Scientist: How does a helical binder grip a surface where acidic side chains lie beside a hydrophobic patch? That is the problem at this site on a Gfo/Idh/MocA-like oxidoreductase C-terminal domain-containing protein from Pleosporomycetidae.

The target is: MHHQLSVLVEGPGLTPTARSHWSFLLSTPPHHLGLLLNVVVLDHATLTYGFEARSGHPVTTTSSEGRVVIADIPANRYREVVEVVSREAAPRDGVDRCQDWILSALISLEAEELVPAGTAALVSEMVGETAASVAARPGERWIPSGPG

The starting minibinder is: SMSTLEQLLEVLERLEQRFAQFQSAMQEFQEEAENGGDPEQVARNQQQYVAYFNRQVRRDRLELLRLREEYREENGEEFVDPDLPQ

This is the structural model for those sequences.
């Protein structure tokens, strides 16, 4: 059984103040539901986030732009991926947002060899980019959301 | 030209320096607040410093990942951080 780690991209991200929301989606193809690993804003005034894990999240939804495939995860490394991501400090410095947290978590995952070498460098180039720009990147990683 | 090992050690030293400077800066912000500094201005300056520190550490951690992979490719073995227990 193989799991797939992806970055789910919500919203078109057309301006610096309205960037796409990024979260992790850990799926088990061909199953239709997966585990969402996400940060949510707890306090807008301080830009403080909190971590949440939600089981039963739809892999394909019309509410997102699509997802970026990051890695295949062996079954015996699944729990470790969840643990590393859940321990990555959610943003609370008044500047970092969800995309910065995704990058920091990927740095931690790559340091533990849970994702391929070069993953964090690749994703670092996508921070702040529009969803269209992320989707247009070469390498066949982008999976658009369902019919639409 | 600097070897991959020398570059790794340089980044690790730079990170140590960043953490030491961070601790010193946090103490200075606390002292300024205790000595009659404007609390809101001190808090804003501290937040800006913390945000800058976080971004610099992230950049260095990315560089370490790249250098570790380069070291493995060149030497056929994993770099061992000299500050970790043997």
């Amino acid at each position: 059984m193989h799991h797939q780690l992806s970055v789910l991209v919500e919203g078109p991200g057309l301006t610096p103040t309205a960037r796409s929301h990024w979260s992790f989606l850990l799926s088990t193809p061909p199953h239709h539901l997966g585990l969402l690993l996400n940060v949510v804003v707890l306090d807008h005034a301080t830009l403080t986030y909190g971590f949440e894990a939600r089981s039963g999240h739809p892999v394909t939804t019309t509410s997102s732009e699509g997802r970026v495939v990051i890695a295949d995860i062996p079954a015996n490394r699944y729990r470790e991926v969840v643990e590393v991501v859940s321990r990555e400090a959610a943003p609370r410095d008044g500047v970092d947002r969800c995309q910065d947290w995704i990058l920091s978590a990927l740095i931690s995952l790559e340091a533990e060899e849970l994702v391929p070498a070069g993953t964090a460098a690749l994703v670092s180039e996508m921070v702040g980019e529009t969803a269209a720009s992320v989707a247009a990147r070469p390498g066949e990683r982008w999976i658009p959301s369902g019919p639409g | 030209s600097m070897s991959t090992l020398e570059q790794l050690l340089e980044v690790l030293e730079r990170l140590e320096q960043r953490f030491a400077q961070f601790q010193s800066a946090m103490q200075e912000f606390q002292e300024e607040a205790e000595n009659g500094g404007d609390p809101e201005q001190v808090a804003r300056n501290q937040q800006q410093y913390v945000a800058y520190f976080n971004r610099q550490v992230r950049r260095d951690r990315l560089e370490l990942l790249r250098l570790r992979e380069e070291y493995r490719e060149e030497n056929g073995e994993e770099f061992v951080d000299p500050d970790l227990p043997q």

Colleague: All structures and binding changes here are computed, with no measurement to confirm them. The binder's second helix runs from the target's acidic loop, around D93 and D96, across its hydrophobic L103, I107, A111 and A120.

Scientist: What consequence does Q47→I + R55→E + R72→L + E78→K in the binder have?

Colleague: Predicted binding becomes weaker, so the starting design remains the incumbent, our best so far. The replacements remove salt bridges to target D96 and E113 and put an acid near D96. Repulsion is plausible, but no reliable pose emerges.

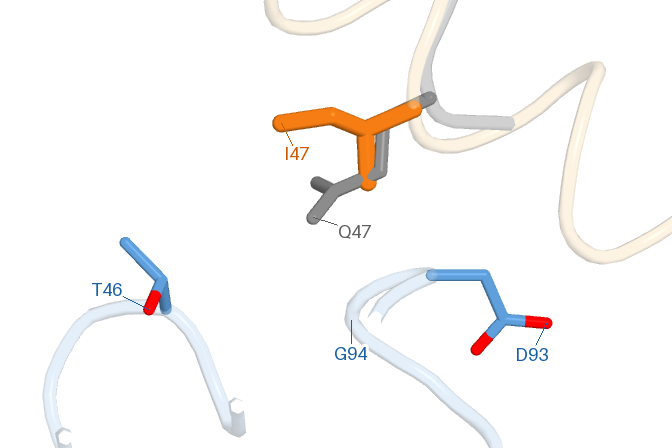
Q47→I overlaid on the earlier pose near target T46, D93 and G94, with the old side chain gray, the new orange and target residues blue. Throughout, dashed lines are the polar contacts of just the one model drawn; the description keeps to bonds found in a majority of the models.

Scientist: Does Q47→E + R55→Y + L62→I + L65→Y undermine what the incumbent does well?

Colleague: Yes, severely, in the prediction, and the binder cannot be placed reliably. It loses the R55 salt bridge, gains an acid near target D93, and changes both leucines resting on target I107. Any of these could contribute.

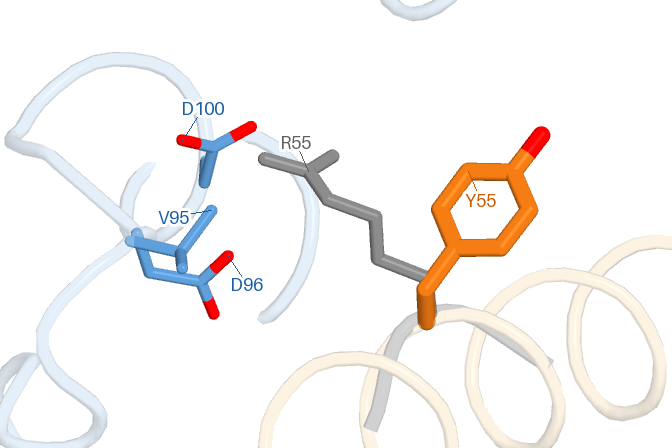
R55→Y overlaid on the earlier pose near target V95, D96 and D100.

Scientist: Is the L9→K + E13→A + V50→M + E69→A variant a stronger binder?

Colleague: Yes, predicted stronger, and it becomes the incumbent. Binder positions 9 and 13, in the first helix, make no lasting contact; M50 grazes target D93 as valine did; and A69 gives up contact with target A117. The contacts do not explain the gain.

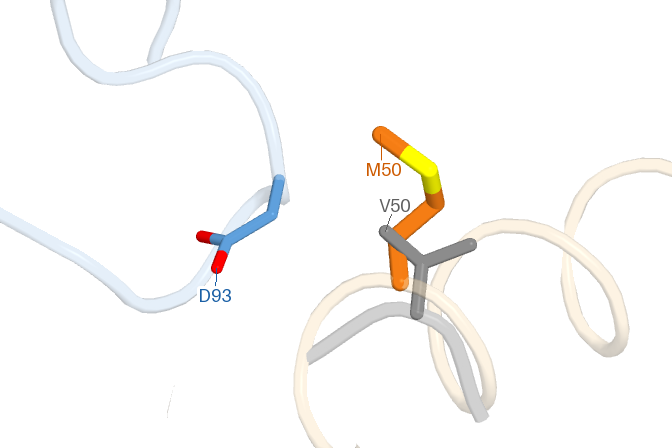
V50→M beside target D93.

Scientist: Predict the consequence of M50→A + R58→M + L65→Y + R68→A for target engagement.

Colleague: Probably much weaker engagement, with no dependable pose. Binder R58 pairs with target D96, hydrogen-bonds to S104 and lies against L103. Methionine could mimic its greasy stem but not its charged tip, although the other replacements may matter too.

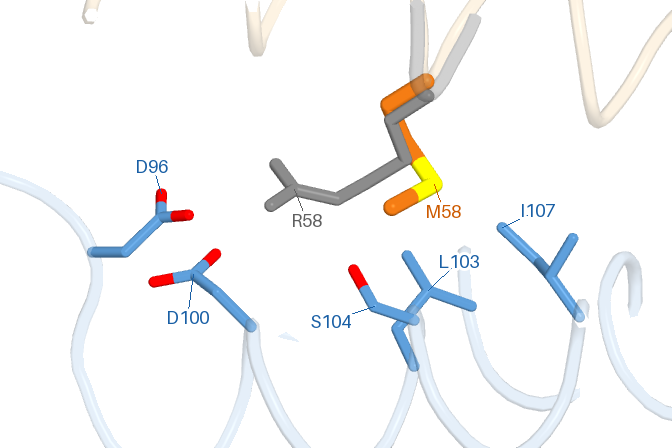
R58→M overlaid on the earlier pose near target D96, L103 and S104.

Scientist: What would you anticipate from R55→K + L62→R + E78→S?

Colleague: A steep predicted decline, leaving the placement uncertain. Binder L62 sits against target I107 and A120, and arginine there would presumably push a charge into a nonpolar contact.

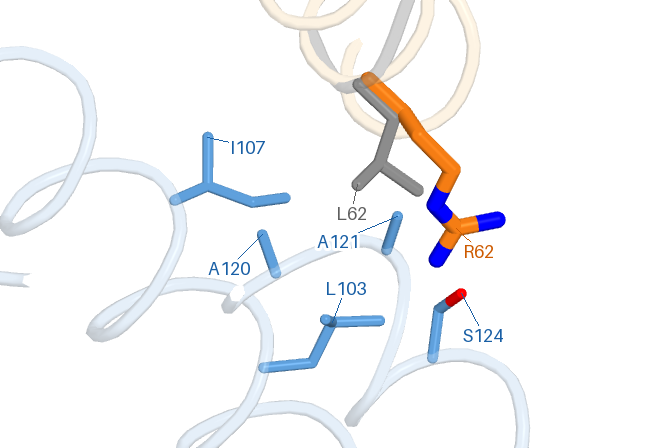
L62→R overlaid on the earlier pose near target I107 and A120.

Scientist: What does F53→H + R72→K do to binding?

Colleague: Predicted binding becomes stronger, and both replacements carry forward. Neither new second-helix residue holds a contact, but binder R68 now settles against target A111. The benefit may be indirect, and I cannot assign it to either replacement.

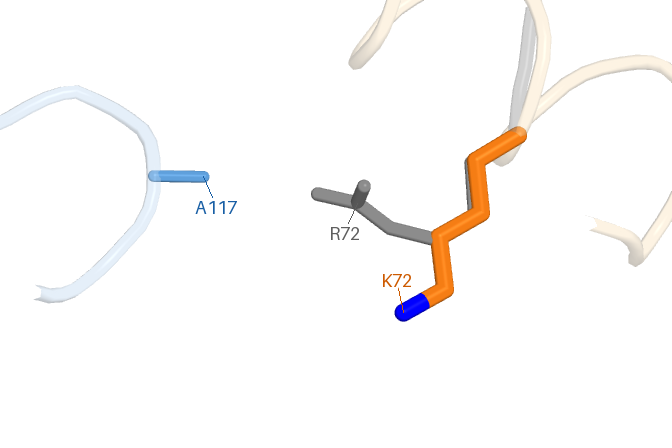
R72→K near target A117.

Scientist: Does A51→I + L62→V undermine the new incumbent?

Colleague: Yes, predicted binding falls sharply. Binder A51 fits against target D93 and V95, and L62 against the hydrophobic patch. Both positions lose contact as the pose shifts, and binder Q47 and M50 lose contacts too. Isoleucine may crowd the loop, while valine may lack the reach.

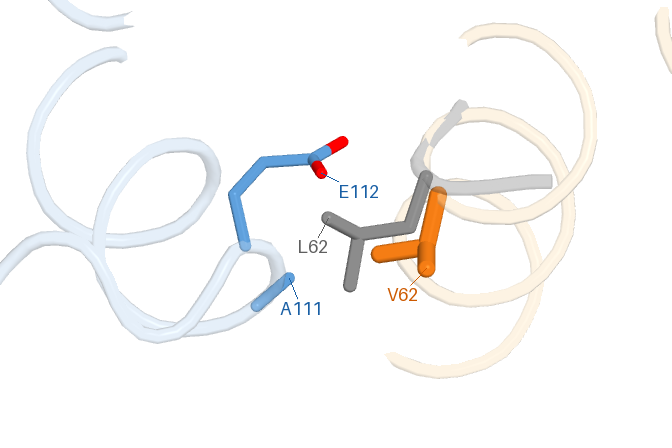
L62→V near target A111 and E112, with the old binder overlaid on the new pose.

Scientist: Is the L62→F + L65→R variant stronger than the incumbent?

Colleague: No, it is predicted to be far weaker, without a trustworthy pose. Binder L65 nestles against target I107, E110 and A111. Arginine might seem suited to E110, but could spoil the nonpolar fit, and phenylalanine may be too bulky at binder position 62.

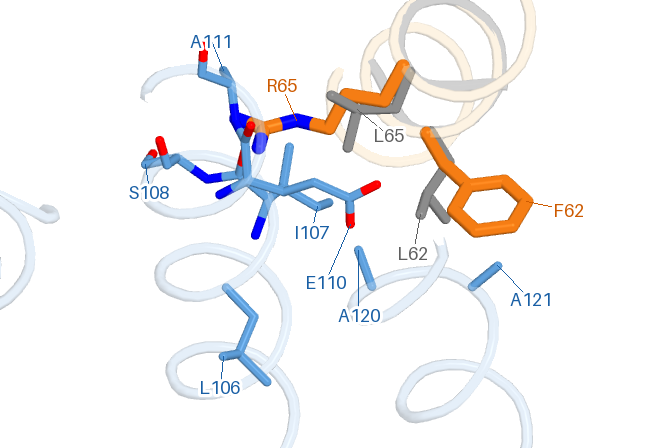
L62→F + L65→R overlaid on the earlier pose near target I107, E110, A111 and A120.

Scientist: Predict how N54→K + R58→S + E78→L affects engagement.

Colleague: Probably much weaker engagement. Binder K54 forms a salt bridge with target D93 where asparagine made a hydrogen bond, but S58 loses arginine's links to target D96 and S104. The pose shifts, costing binder Q47 and M50 contacts. A new salt bridge apparently cannot offset all that.

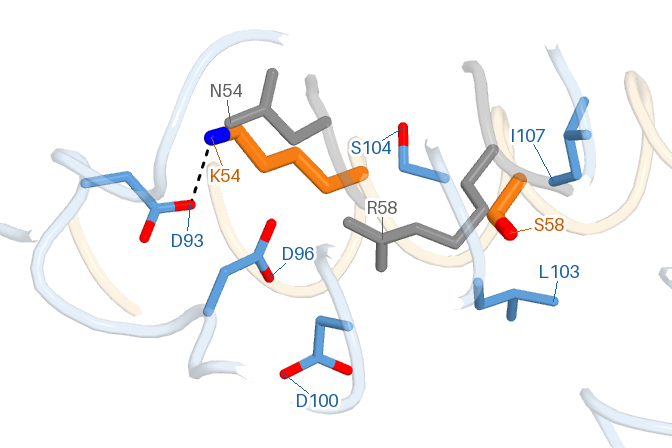
N54→K + R58→S near target D93, D96 and S104.

Scientist: What would you expect from Q47→D + R58→L + L65→W + R68→H?

Colleague: A large predicted decline, with no clear docking. In the incumbent, Q47 hydrogen-bonds to the target backbone at T46 and R92, and R68 does so at A111. Shorter side chains may miss those bonds, while leucine cannot pair with target D96 and tryptophan may crowd the patch.

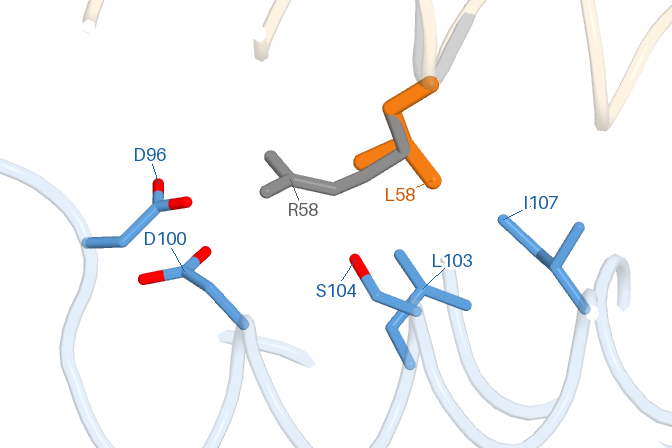
R58→L overlaid on the earlier pose near target D96, L103 and S104.

Scientist: What consequence does Q30→R + E78→S have?

Colleague: Modelled binding becomes stronger, making this the incumbent. The binder's loop residue E78 lies near target E113, so neutral serine plausibly relieves repulsion. Yet first-helix R30 may contribute despite lacking stable contact, and removing that acid did not rescue earlier variants that also altered the interface helix.

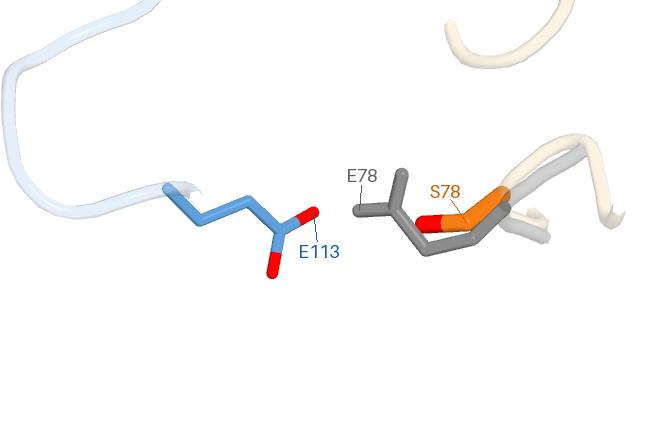
E78→S beside target E113.

Scientist: Does R55→K + L62→I + L65→K undermine the incumbent?

Colleague: Yes, heavily, by prediction, and no pose is convincing. Binder R55 only brushes target V95 and D96, so I suspect the leucines around target I107. Isoleucine branches closer to the backbone, and lysine adds charge.

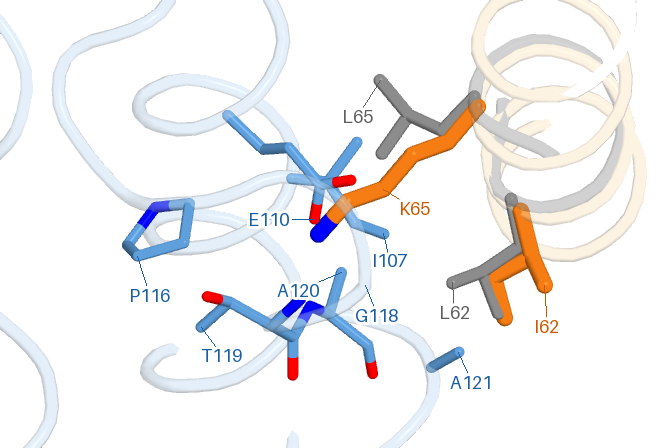
L62→I + L65→K overlaid on the earlier pose near target I107, E110 and A120.

Scientist: Is the A51→Y + N54→L + R61→V + R68→Y variant stronger?

Colleague: No, far weaker in the prediction, with its position unresolved. Binder R61 lies across target I107 and hydrogen-bonds to S108. Valine cannot make that bond, nor can leucine keep asparagine's bond to target D93. Tyrosine may also overfill alanine's space.

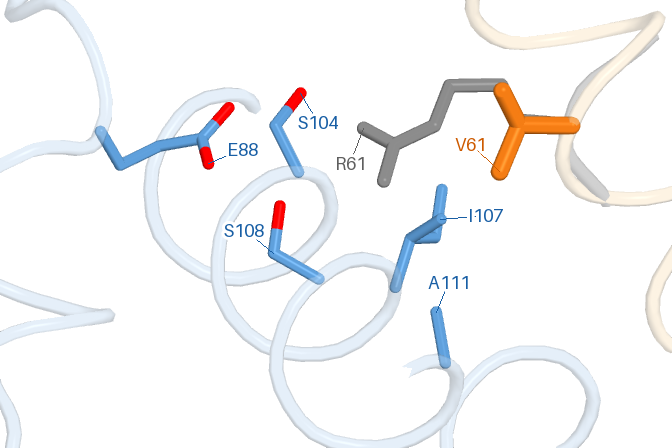
R61→V overlaid on the earlier pose near target I107 and S108.

Scientist: Predict the consequence of E32→Q + R68→K + P85→A.

Colleague: Probably no change in engagement, so the incumbent stays. Binder positions 32 and 85, in the first helix and tail, make no persistent contact. K68 loses arginine's hydrogen bond and packing with target A111, suggesting these are dispensable.

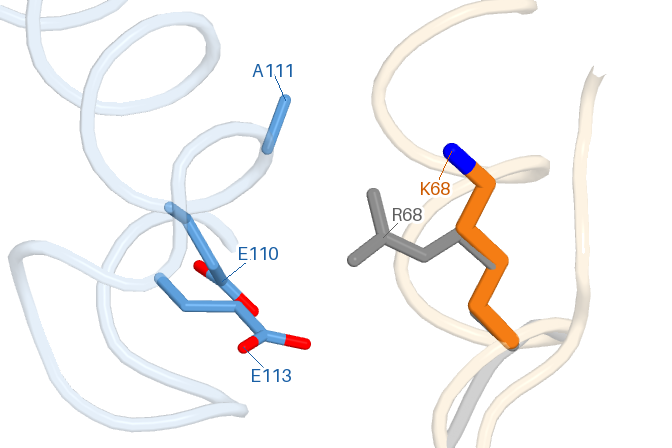
R68→K near target E110, A111 and E113.

Scientist: What would you anticipate from R55→K + R58→T + R61→M + R68→K?

Colleague: A large predicted decline, with no credible pose. Since R68→K seems tolerable and binder R55 is peripheral, the likelier cause is losing the central arginines' polar links to target D96, S104 and S108.

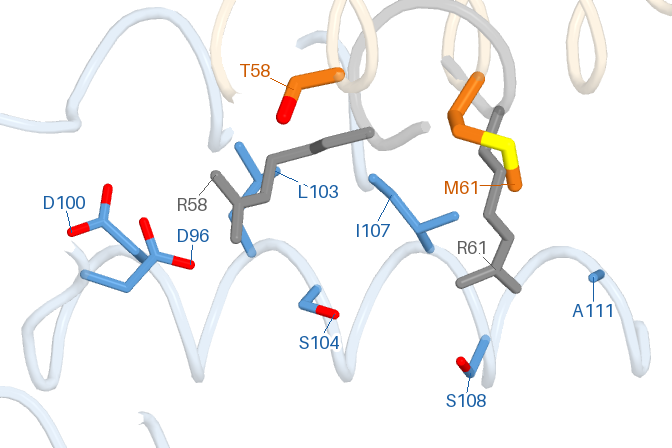
R58→T + R61→M overlaid on the earlier pose near target D96, S104, I107 and S108.

Scientist: What does Q23→E + S24→A + A43→L do to binding?

Colleague: Predicted binding becomes stronger, and these replacements are kept. The first-helix pair makes no lasting contact, while second-helix L43 skims target T46. Binder M50 gains packing against target D93, and Q47 loses it against target G94. A subtle resettling may help, but the contacts give no clear cause.

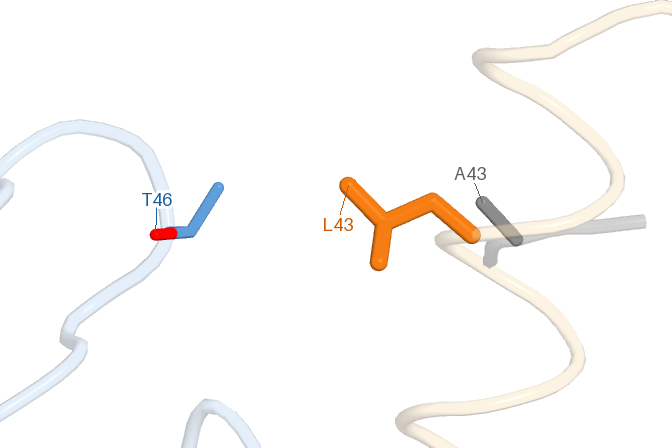
A43→L beside target T46.

Scientist: Which design is best overall?

Colleague: This latest incumbent, predicted to bind far better than the start. It carries L9→K + E13→A + Q23→E + S24→A + Q30→R + A43→L + V50→M + F53→H + E69→A + R72→K + E78→S.

Its sequence is: SMSTLEQLKEVLARLEQRFAQFEAAMQEFREEAENGGDPEQVLRNQQQYMAYHNRQVRRDRLELLRLRAEYKEENGESFVDPDLPQ

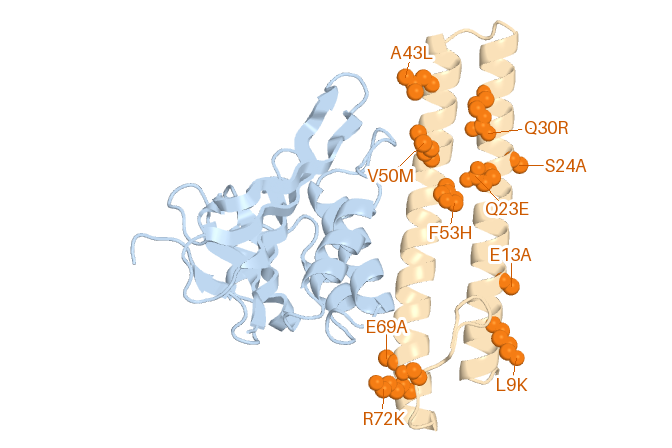
The final complex, with the target pale blue, the binder pale orange and side chains that differ from the start as orange spheres.

Scientist: So what does this target want from a binder?

Colleague: The predictions favor preserving the second helix's contact face and adjusting its surroundings. Against the target's D93 loop, they favor hydrogen-bonding Q47 and N54, flexible M50 and small A51. Centrally, they favor binder R58 and R61, whose stems cover hydrophobic surface while their tips reach target D96, S104 and S108. Binder L62 and L65 supply the nonpolar fit around target I107, and a neutral residue near target E113 may help.

Because the replacements come in groups, these individual roles remain inferences. Still, the predictions argue against acids facing the acidic loop, bulk at binder position 51, losing the central arginines, and changing the shape or charge of those leucines.